A tryptophan stood out on one loop of the target, a DUF222 domain-containing protein from Actinomycetes, offering both a broad ring to lean on and a hydrogen-bond donor. Around it lay nonpolar patches and charged side chains, faced by a 78-residue minibinder. All structures and binding effects here are model predictions, and experiments might show otherwise.

Target: MGEADLALAQQAMNSDDVAVQQAWRRLTATHADRLTGILDEHGWPAWGPEAAYAAWKIAQHADRQLDVQRRVLALIEDAAEPGVGAREIAMLRDRVLVNEGRDQIYGTQVAGVVDGKPVLWPCADPDGLAARRAGVGLPPPL

Starting binder: SFDDVKDLAELEDPEEIADRIEKHFKKGNLIIPKSILFAVDEDKMAKAIKILKKRGLKDEAQRVANTVYGLDGLFYYR

Co-folded model of the target and the binder:
């Protein structure tokens, strides 16, 4: 799941070919289905750090399977040793919120680039954002 | 406002979908919500994206594609 997936992600990022971009979307859905099977059998097991990060990343990219994203978020928030840190949990929380149509908390999710500048998905309370990011180990907002 | 794009999923013609997206962005709006774009049929959306590119609206088409295909999760984290 590592190098072939990374290669397709890089190809999708560097191509304006819709077919390549569709292939990436379908691959992320396939990974989320496989992760669901693991979670059904084992819950959130005691992953090694590499496997925990990979499982988190699968959830982070599962945009059409919000139930998987919510499930992983709940599991890692409840786990004594989730295998990922506060930054990863914050990013998944924001992705869930954005996919629910709600304001993100930590400003980690970008909707696009306009005139060479990133445009964030809507984010709550801009005056408090820097403090919220610091609380989870993220750098100050851009 | 999302008035031009709120009913995209009800449209049958990819050309009309592209017209609405173009109008939306030309008004100065920066985003289209995921809930709107995800509701549009995948084939129709792919065609609308290609139409926008043919019109020379490559940046607008890419913004839509980033959302529809989850590319915003790859390049735009911060």
């Amino acid at each position: 799941m590592g190098e072939a997936d990374l290669a397709l992600a890089q190809q999708a990022m560097n191509s304006d070919d819709v077919a390549v971009q569709q292939a990436w979307r379908r691959l992320t859905a396939t990974h989320a289905d496989r992760l669901t099977g693991i979670l059904d059998e084992h819950g959130w097991p005691a992953w090694g750090p590499e496997a925990a990060y990979a499982a988190w990343k699968i959830a982070q990219h599962a945009d059409r399977q919000l139930d998987v994203q919510r499930r992983v978020l709940a599991l890692i928030e409840d786990a004594a040793e989730p295998g990922v840190g506060a930054r990863e949990i914050a990013m998944l929380r924001d992705r869930v919120l954005v996919n629910e149509g709600r304001d993100q908390i930590y400003g980690t999710q970008v909707a696009g680039v306009v005139d060479g500048k990133p445009v964030l998905w809507p984010c709550a309370d801009p005056d408090g954002l820097a403090a919220r990011r610091a609380g989870v180990g993220l750098p100050p907002p851009l | 406002s999302f008035d031009d794009v709120k009913d995209l999923a009800e449209l049958e013609d990819p050309e009309e979908i592209a017209d609405r997206i173009e109008k939306h962005f030309k008004k100065g709006n920066l985003i289209i919500p995921k809930s709107i774009l995800f509701a549009v049929d995948e084939d129709k959306m792919a065609k609308a994206i290609k139409i926008l590119k043919k019109r020379g609206l490559k940046d607008e088409a890419q913004r839509v594609a980033n959302t529809v295909y989850g590319l915003d999760g790859l390049f735009y984290y911060r």

That tryptophan was Trp121. Each mutant was made from the current lead, initially the starting binder, and compared with it.

Tyr69Leu replaced a binder ring that rested on the target's Val18, Gln21, Gln22 and Arg25. Predicted affinity fell. Leucine kept only Gln21 of these, although its backbone hydrogen-bonded to target Trp24. It was probably too small to cover this stretch of helix.

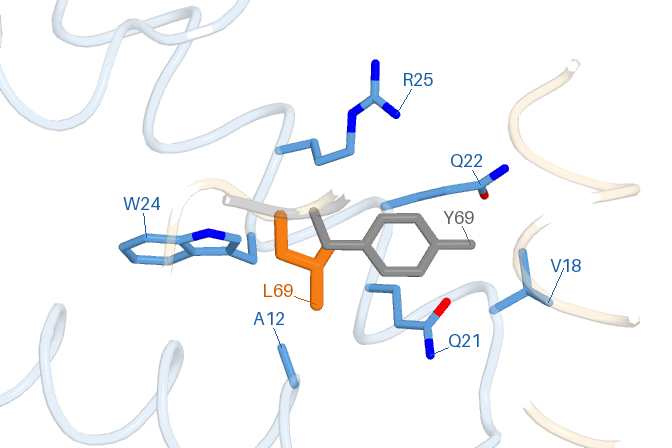
Tyr69Leu near Gln21, Gln22 and Arg25, with the old side chain gray, the new one orange and target residues blue. Only one of the repeated predictions is pictured each time, with dashes for its possible hydrogen bonds; the description keeps to bonds found in a majority of the models.

Glu42Asp shortened an acid that formed salt bridges with target Arg25 and Arg26. The mutation was predicted to improve binding, and this mutant became the current lead. Aspartate bridged only to Arg25, which also gained a hydrogen bond to the backbone of binder Val68. The shorter acid may have held that arginine where it could serve both partners.

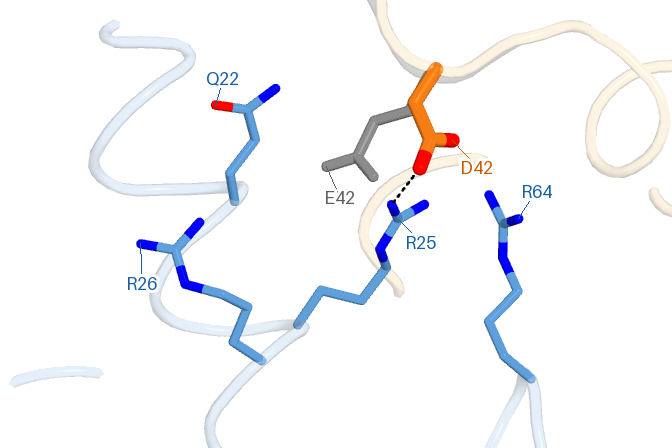
Glu42Asp beside target Arg25 and Arg26.

Asp42Asn then swapped that partner of target Arg25 for a neutral amide. The mutant ranked lower. Asparagine lost the salt bridge and only grazed target Gln22 and Arg64. Since the two side chains are nearly the same shape, the charge was probably what mattered.

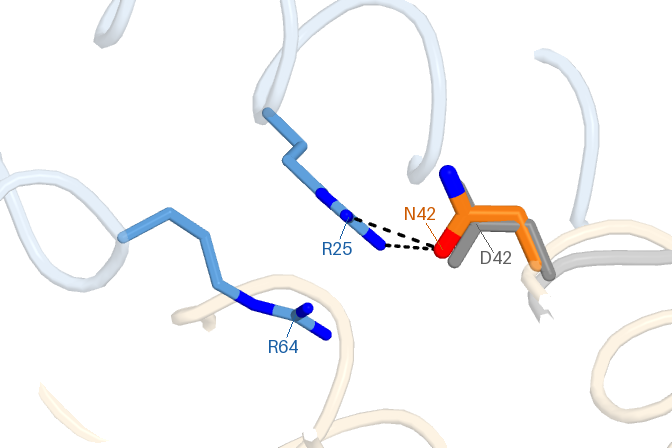
Asp42Asn with target Arg25 and Arg64.

Arg63Ile altered a binder helix residue lying against target Val114. Predicted affinity rose, and the mutation was carried forward. Isoleucine kept that contact, while binder Asp59 also reached Val114, Ala46 met target Val18, and Lys53 formed a salt bridge with target Asp16. A compact nonpolar group plausibly suited the valine better than a long, charged one.

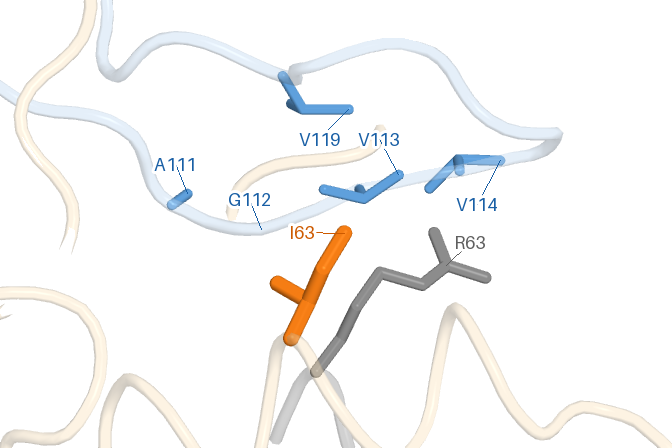
Arg63Ile against the target strand bearing Ala111, Gly112 and Val114.

Leu30Lys, Asp42Glu and Phe75Leu came together. Leu30 had touched target Val119, Asp42 had bonded to Gln22 and Arg25, and Phe75 had only brushed Val110. Predicted affinity was about the same, so the lead stayed. Lysine largely let go of Val119, glutamate regained Arg26, and leucine settled on the target's Val110 and Gly112. Gains and losses may have cancelled.

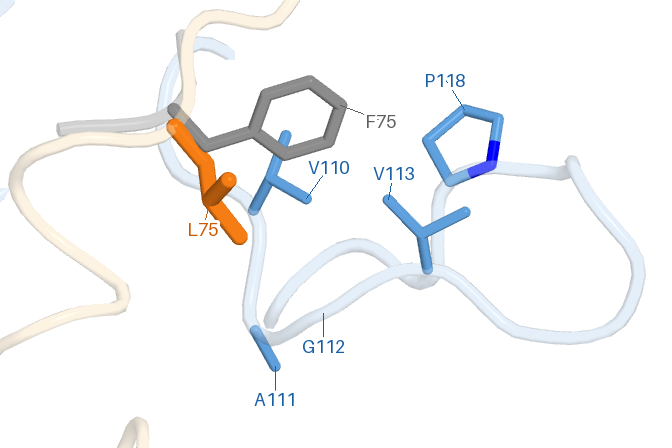
Phe75Leu near target Val110 and Gly112.

Tyr69Met, Leu71Ile and Arg78Asn changed the binder's C-terminal region. On the target, Tyr69 had covered Gln21, Gln22 and Arg25, Leu71 had touched Gln21, and Arg78 had contacted Arg133 and Leu142. Predicted affinity was far lower. Methionine kept only Gln21, isoleucine shifted to Ala12, Met13 and Trp24, and asparagine made only glancing contacts. Losing the tyrosine again was a plausible cause, though the combination prevented assigning blame.

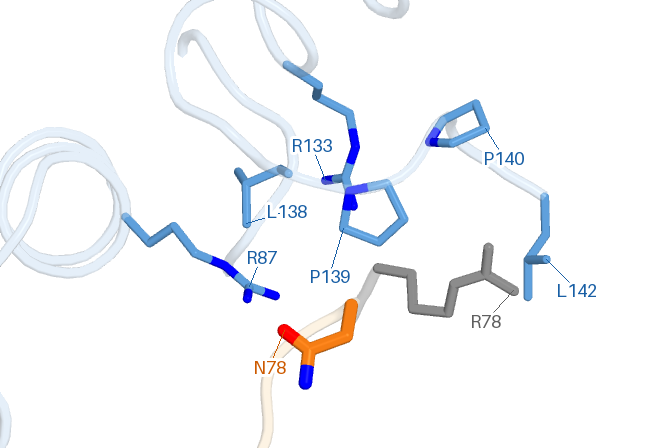
Arg78Asn near target Arg133, Pro139 and Leu142.

Asp42Glu returned with Leu71Phe and Tyr76Phe. Asp42 had engaged target Gln22 and Arg25, Leu71 had met Gln21, and Tyr76 had rested on Gln60 and Met91. This mutant ranked lower. Phe71 added target Ala12, Met13 and Trp24, and Phe76 traded Gln60 for Gln109. As in the previous glutamate mutant, target Arg25 lost its contacts with binder Val68 and Tyr69, which may have outweighed the added packing.

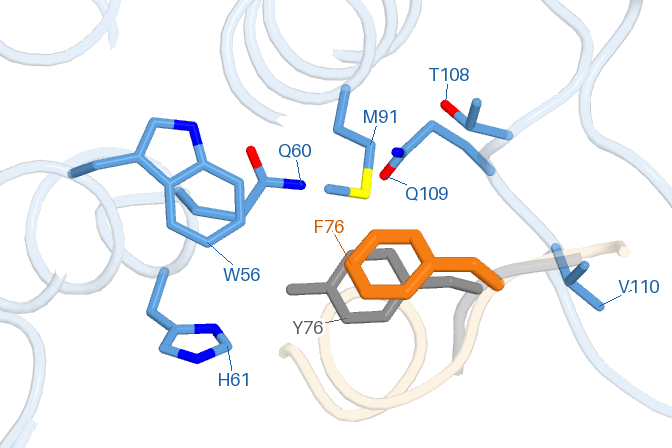
Tyr76Phe among target Gln60, Met91 and Gln109.

Asp42Thr, Asp72Met and Tyr76Leu were combined next. Asp42 had paired with target Arg25, Asp72 had bridged to Arg95 and hydrogen-bonded to Trp121, and Tyr76 had touched Gln60 and Met91. Predicted affinity fell sharply. Both salt bridges and the tryptophan bond vanished, leaving methionine on target Val110 and Ala111 and leucine on Met91. Nonpolar contact seemed a poor substitute for charge pairing.

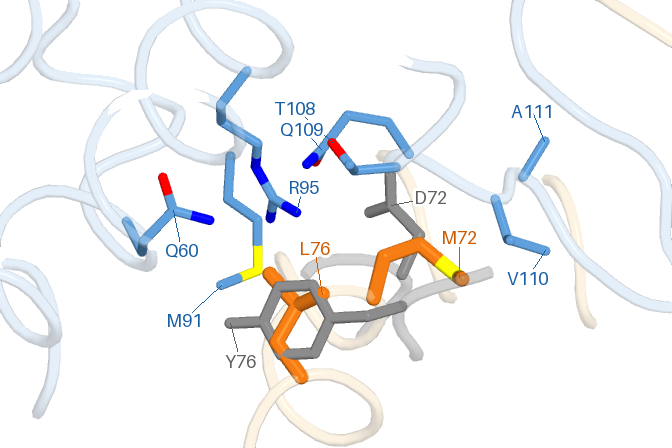
Asp72Met and Tyr76Leu near target Met91, Arg95 and Val110.

Phe38Lys, Lys53Glu and Leu71Gln replaced the binder's contacts with target Asp63 and Arg64, with Asp16, and with Gln21, respectively. The mutant ranked far lower. It had no reliable predicted binding mode, so new contacts could not be read. In the old arrangement, lysine would have faced an arginine and glutamate an aspartate, making repulsion one possible explanation.

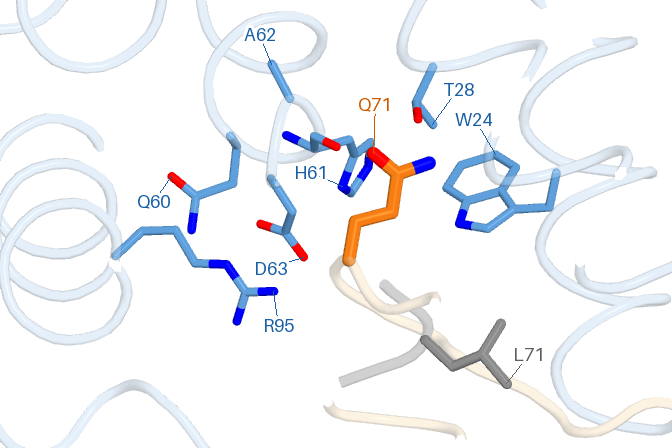
Leu71Gln laid onto the earlier design's pose, near target Trp24, His61 and Asp63.

Ile31Leu, Ile63Arg and Tyr76Phe altered residues lying on target Trp121 and Pro122, on Val114, and on Gln60 and Met91, respectively. Together they were predicted to impair binding severely. Leu31 kept Trp121 but exchanged Pro122 for Ala111 and Val119, and Phe76 had no stable partner. Arginine's return undid the neighbouring contacts gained with isoleucine, which probably explained part of the loss.

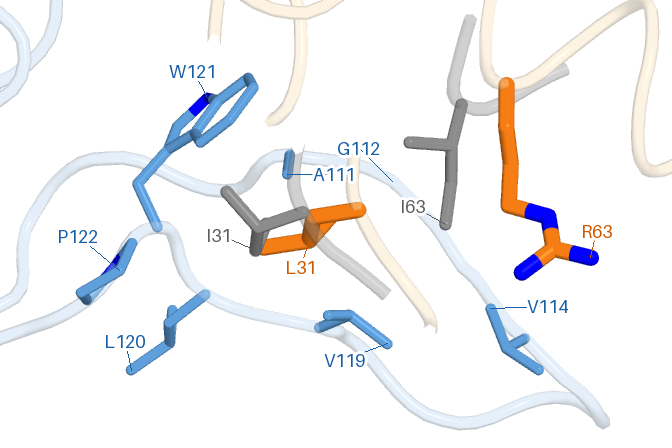
Ile31Leu and Ile63Arg near target Val114, Trp121 and Pro122.

Asp42Asn was also tried with Leu74Arg and Phe75Ser. Asp42 had bonded to target Gln22 and Arg25, Leu74 had nestled against Ala9, Met13 and Trp24, and Phe75 had skimmed Val110. Predicted affinity was much lower. Asparagine kept just a hydrogen bond to Arg25, and arginine touched only Met13. Serine met target Met91 and made a backbone bond with Thr108. Putting a charge on a nonpolar patch likely compounded the lost salt bridge.

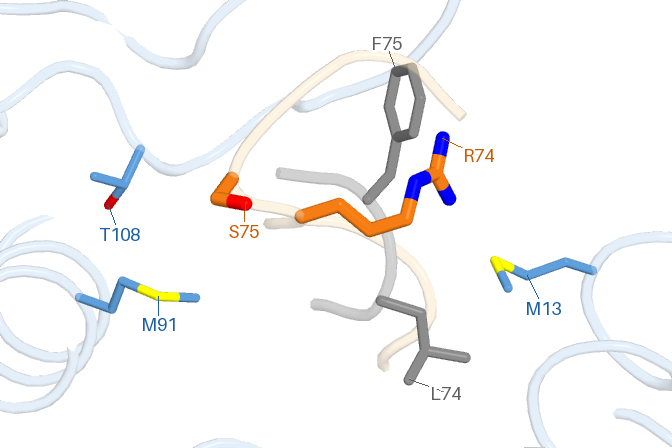
Leu74Arg and Phe75Ser near target Met13, Met91 and Thr108, with the old binder laid onto the new pose.

Asn66Ile changed a binder amide that hydrogen-bonded to the backbone of target Ala111. Predicted affinity fell steeply. Isoleucine lay against target Gly112, but its side chain could not make that bond. This lone mutation suggested that the strand's backbone needed a polar partner here.

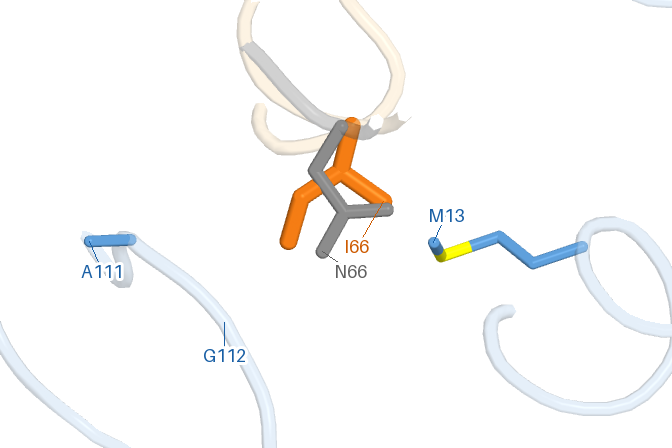
Asn66Ile beside target Ala111 and Gly112.

Ala65Ser, Phe75Leu and Arg78His followed. Ala65 and Phe75 had made only faint contact with target Gln21 and Val110, respectively, while Arg78 had touched Leu142 and bonded to Arg133 through its backbone. The mutant ranked higher and became the current lead, carrying all three mutations. Leucine fitted against target Met13 and Val110, whereas serine and histidine stayed peripheral. Binder Tyr77 gained target Pro141 and a hydrogen bond to the Leu142 backbone. A better-seated tail may have helped, but no mutation was isolated, and the same Tyr77 contacts had appeared in a lower-ranking mutant.

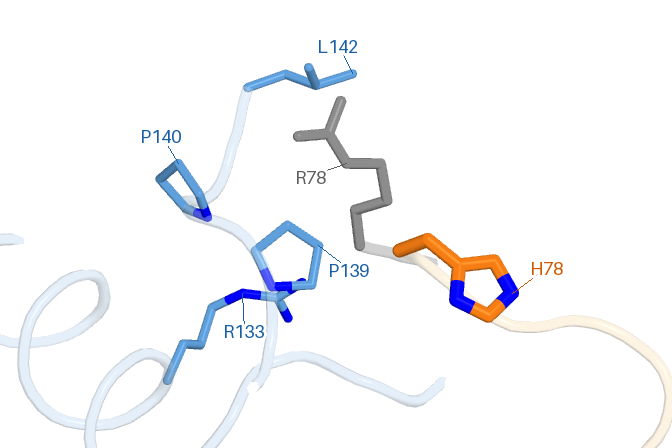
Arg78His near target Arg133, Pro139 and Leu142.

Leu30Ala, Lys53Asp and Ile63Leu were made on this new background. Leu30 had rested on target Val119, Lys53 had paired with Asp16, and Ile63 now only skirted Ala111, Gly112 and Val114. Predicted affinity was far lower. Leu63 lay closer to those strand residues, but alanine scarcely reached Val119 and Asp53 faced the target's Asp16. Turning attraction into repulsion was a likely contributor.

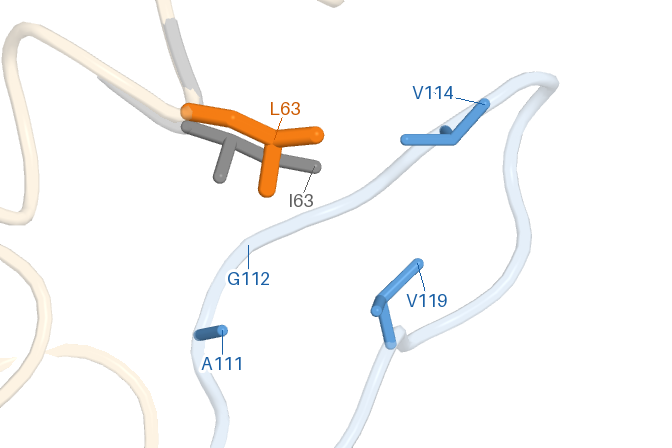
Ile63Leu near target Ala111, Gly112 and Val114.

Asp3Glu lengthened an acid near the binder's N-terminus that had no consistent target contact. Predicted affinity was essentially unchanged, and the mutation was not kept. Glutamate found no partner either, as might be expected for a conservative swap away from the interface.

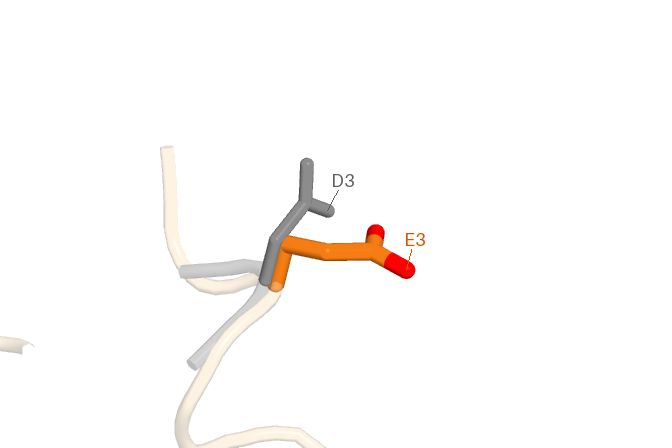
Asp3Glu, with no target residue near enough to be drawn.

Leu75Pro replaced the leucine lying on target Met13 and Val110. It was predicted to impair binding. Proline made no lasting contact, and binder Tyr77 lost target Pro118, Leu120 and Pro141. Proline's restricted backbone may have redirected the tail, affecting a residue beyond the mutation itself.

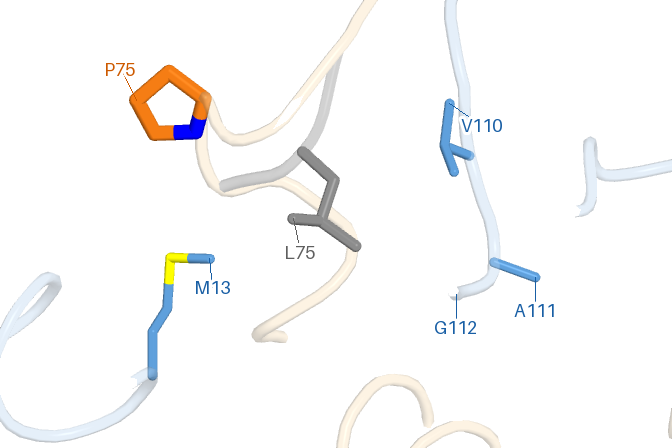
Leu75Pro near target Met13 and Val110.

Ile63Leu was then tested alone, at the position lightly touching target Ala111, Gly112 and Val114. The mutant ranked about level with the current lead, which was retained. Leucine packed more closely there, but binder Thr67 lost target Trp121. Either aliphatic side chain seemed acceptable, pointing to Leu30Ala, Lys53Asp or both as the source of the earlier triple mutant's decline.

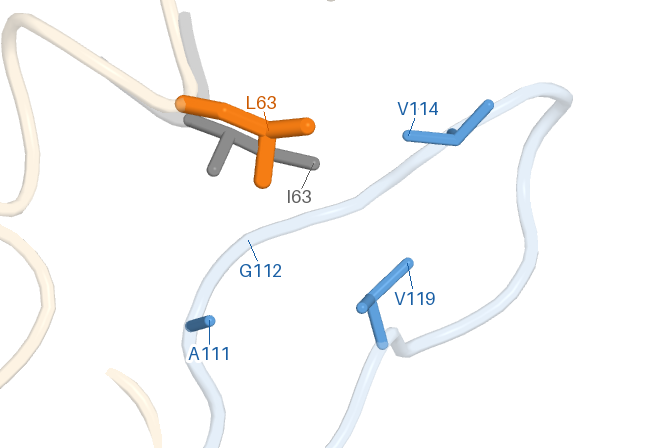
Ile63Leu alone, beside target Ala111, Gly112 and Val114.

Ile31Val, Phe38Trp and Asp72Asn were introduced together. On the target, Ile31 had covered Trp121 and Pro122, Phe38 had touched Arg64, and Asp72 had contacted Arg95, Ala111 and Trp121. Predicted affinity fell a long way. Valine lost Pro122, while the larger Trp38 added target Asp63 and Asn99. Asparagine kept only a backbone hydrogen bond to Arg95. Losing the salt bridge and the Trp121 bond plausibly hurt, as with Asp72Met, although neither mutation was tested alone.

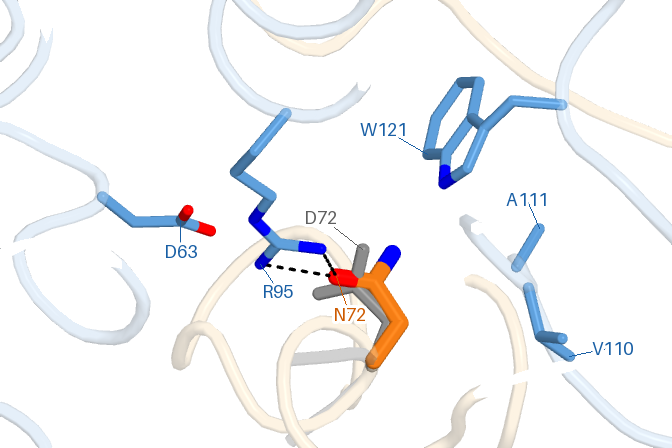
Asp72Asn near target Asp63, Arg95 and Trp121.

The best design overall carried Glu42Asp, Arg63Ile, Ala65Ser, Phe75Leu and Arg78His. It ranked far higher than the starting binder, with a confidently predicted interface.

Final binder: SFDDVKDLAELEDPEEIADRIEKHFKKGNLIIPKSILFAVDDDKMAKAIKILKKRGLKDEAQIVSNTVYGLDGLLYYH

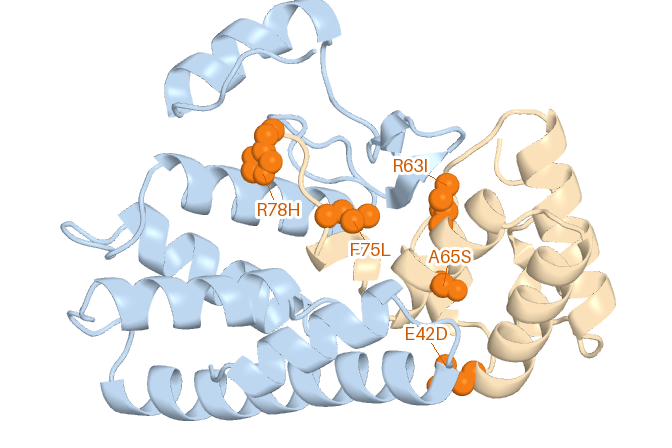
The final complex, with the target pale blue, the binder pale orange and side chains differing from the start as orange spheres.

For this target, the predictions favored well-placed polar partners amid fitted nonpolar packing. Single mutations supported a short acid at binder position 42 for target Arg25, asparagine at 66 for the Ala111 backbone, tyrosine at 69 across Gln21, Gln22 and Arg25, isoleucine or leucine at 63 near Val114, and leucine over proline at 75 against Met13 and Val110.

Combined mutants suggested, less firmly, keeping binder Asp72 for target Arg95 and Trp121, Lys53 for Asp16, Ile31 for Trp121 and Pro122, and Leu74 for Ala9, Met13 and Trp24. Binder Lys34, which bridged to target Asp63, and Tyr77, which lay on Pro118, Leu120, Pro141 and Leu142, also carried the interface but were never varied. The predictions disfavored neutralizing the acids that paired with target arginines, placing an acid opposite target Asp16, putting charge on nonpolar patches, and trading the hydrogen bond to target Ala111 for hydrophobic contact.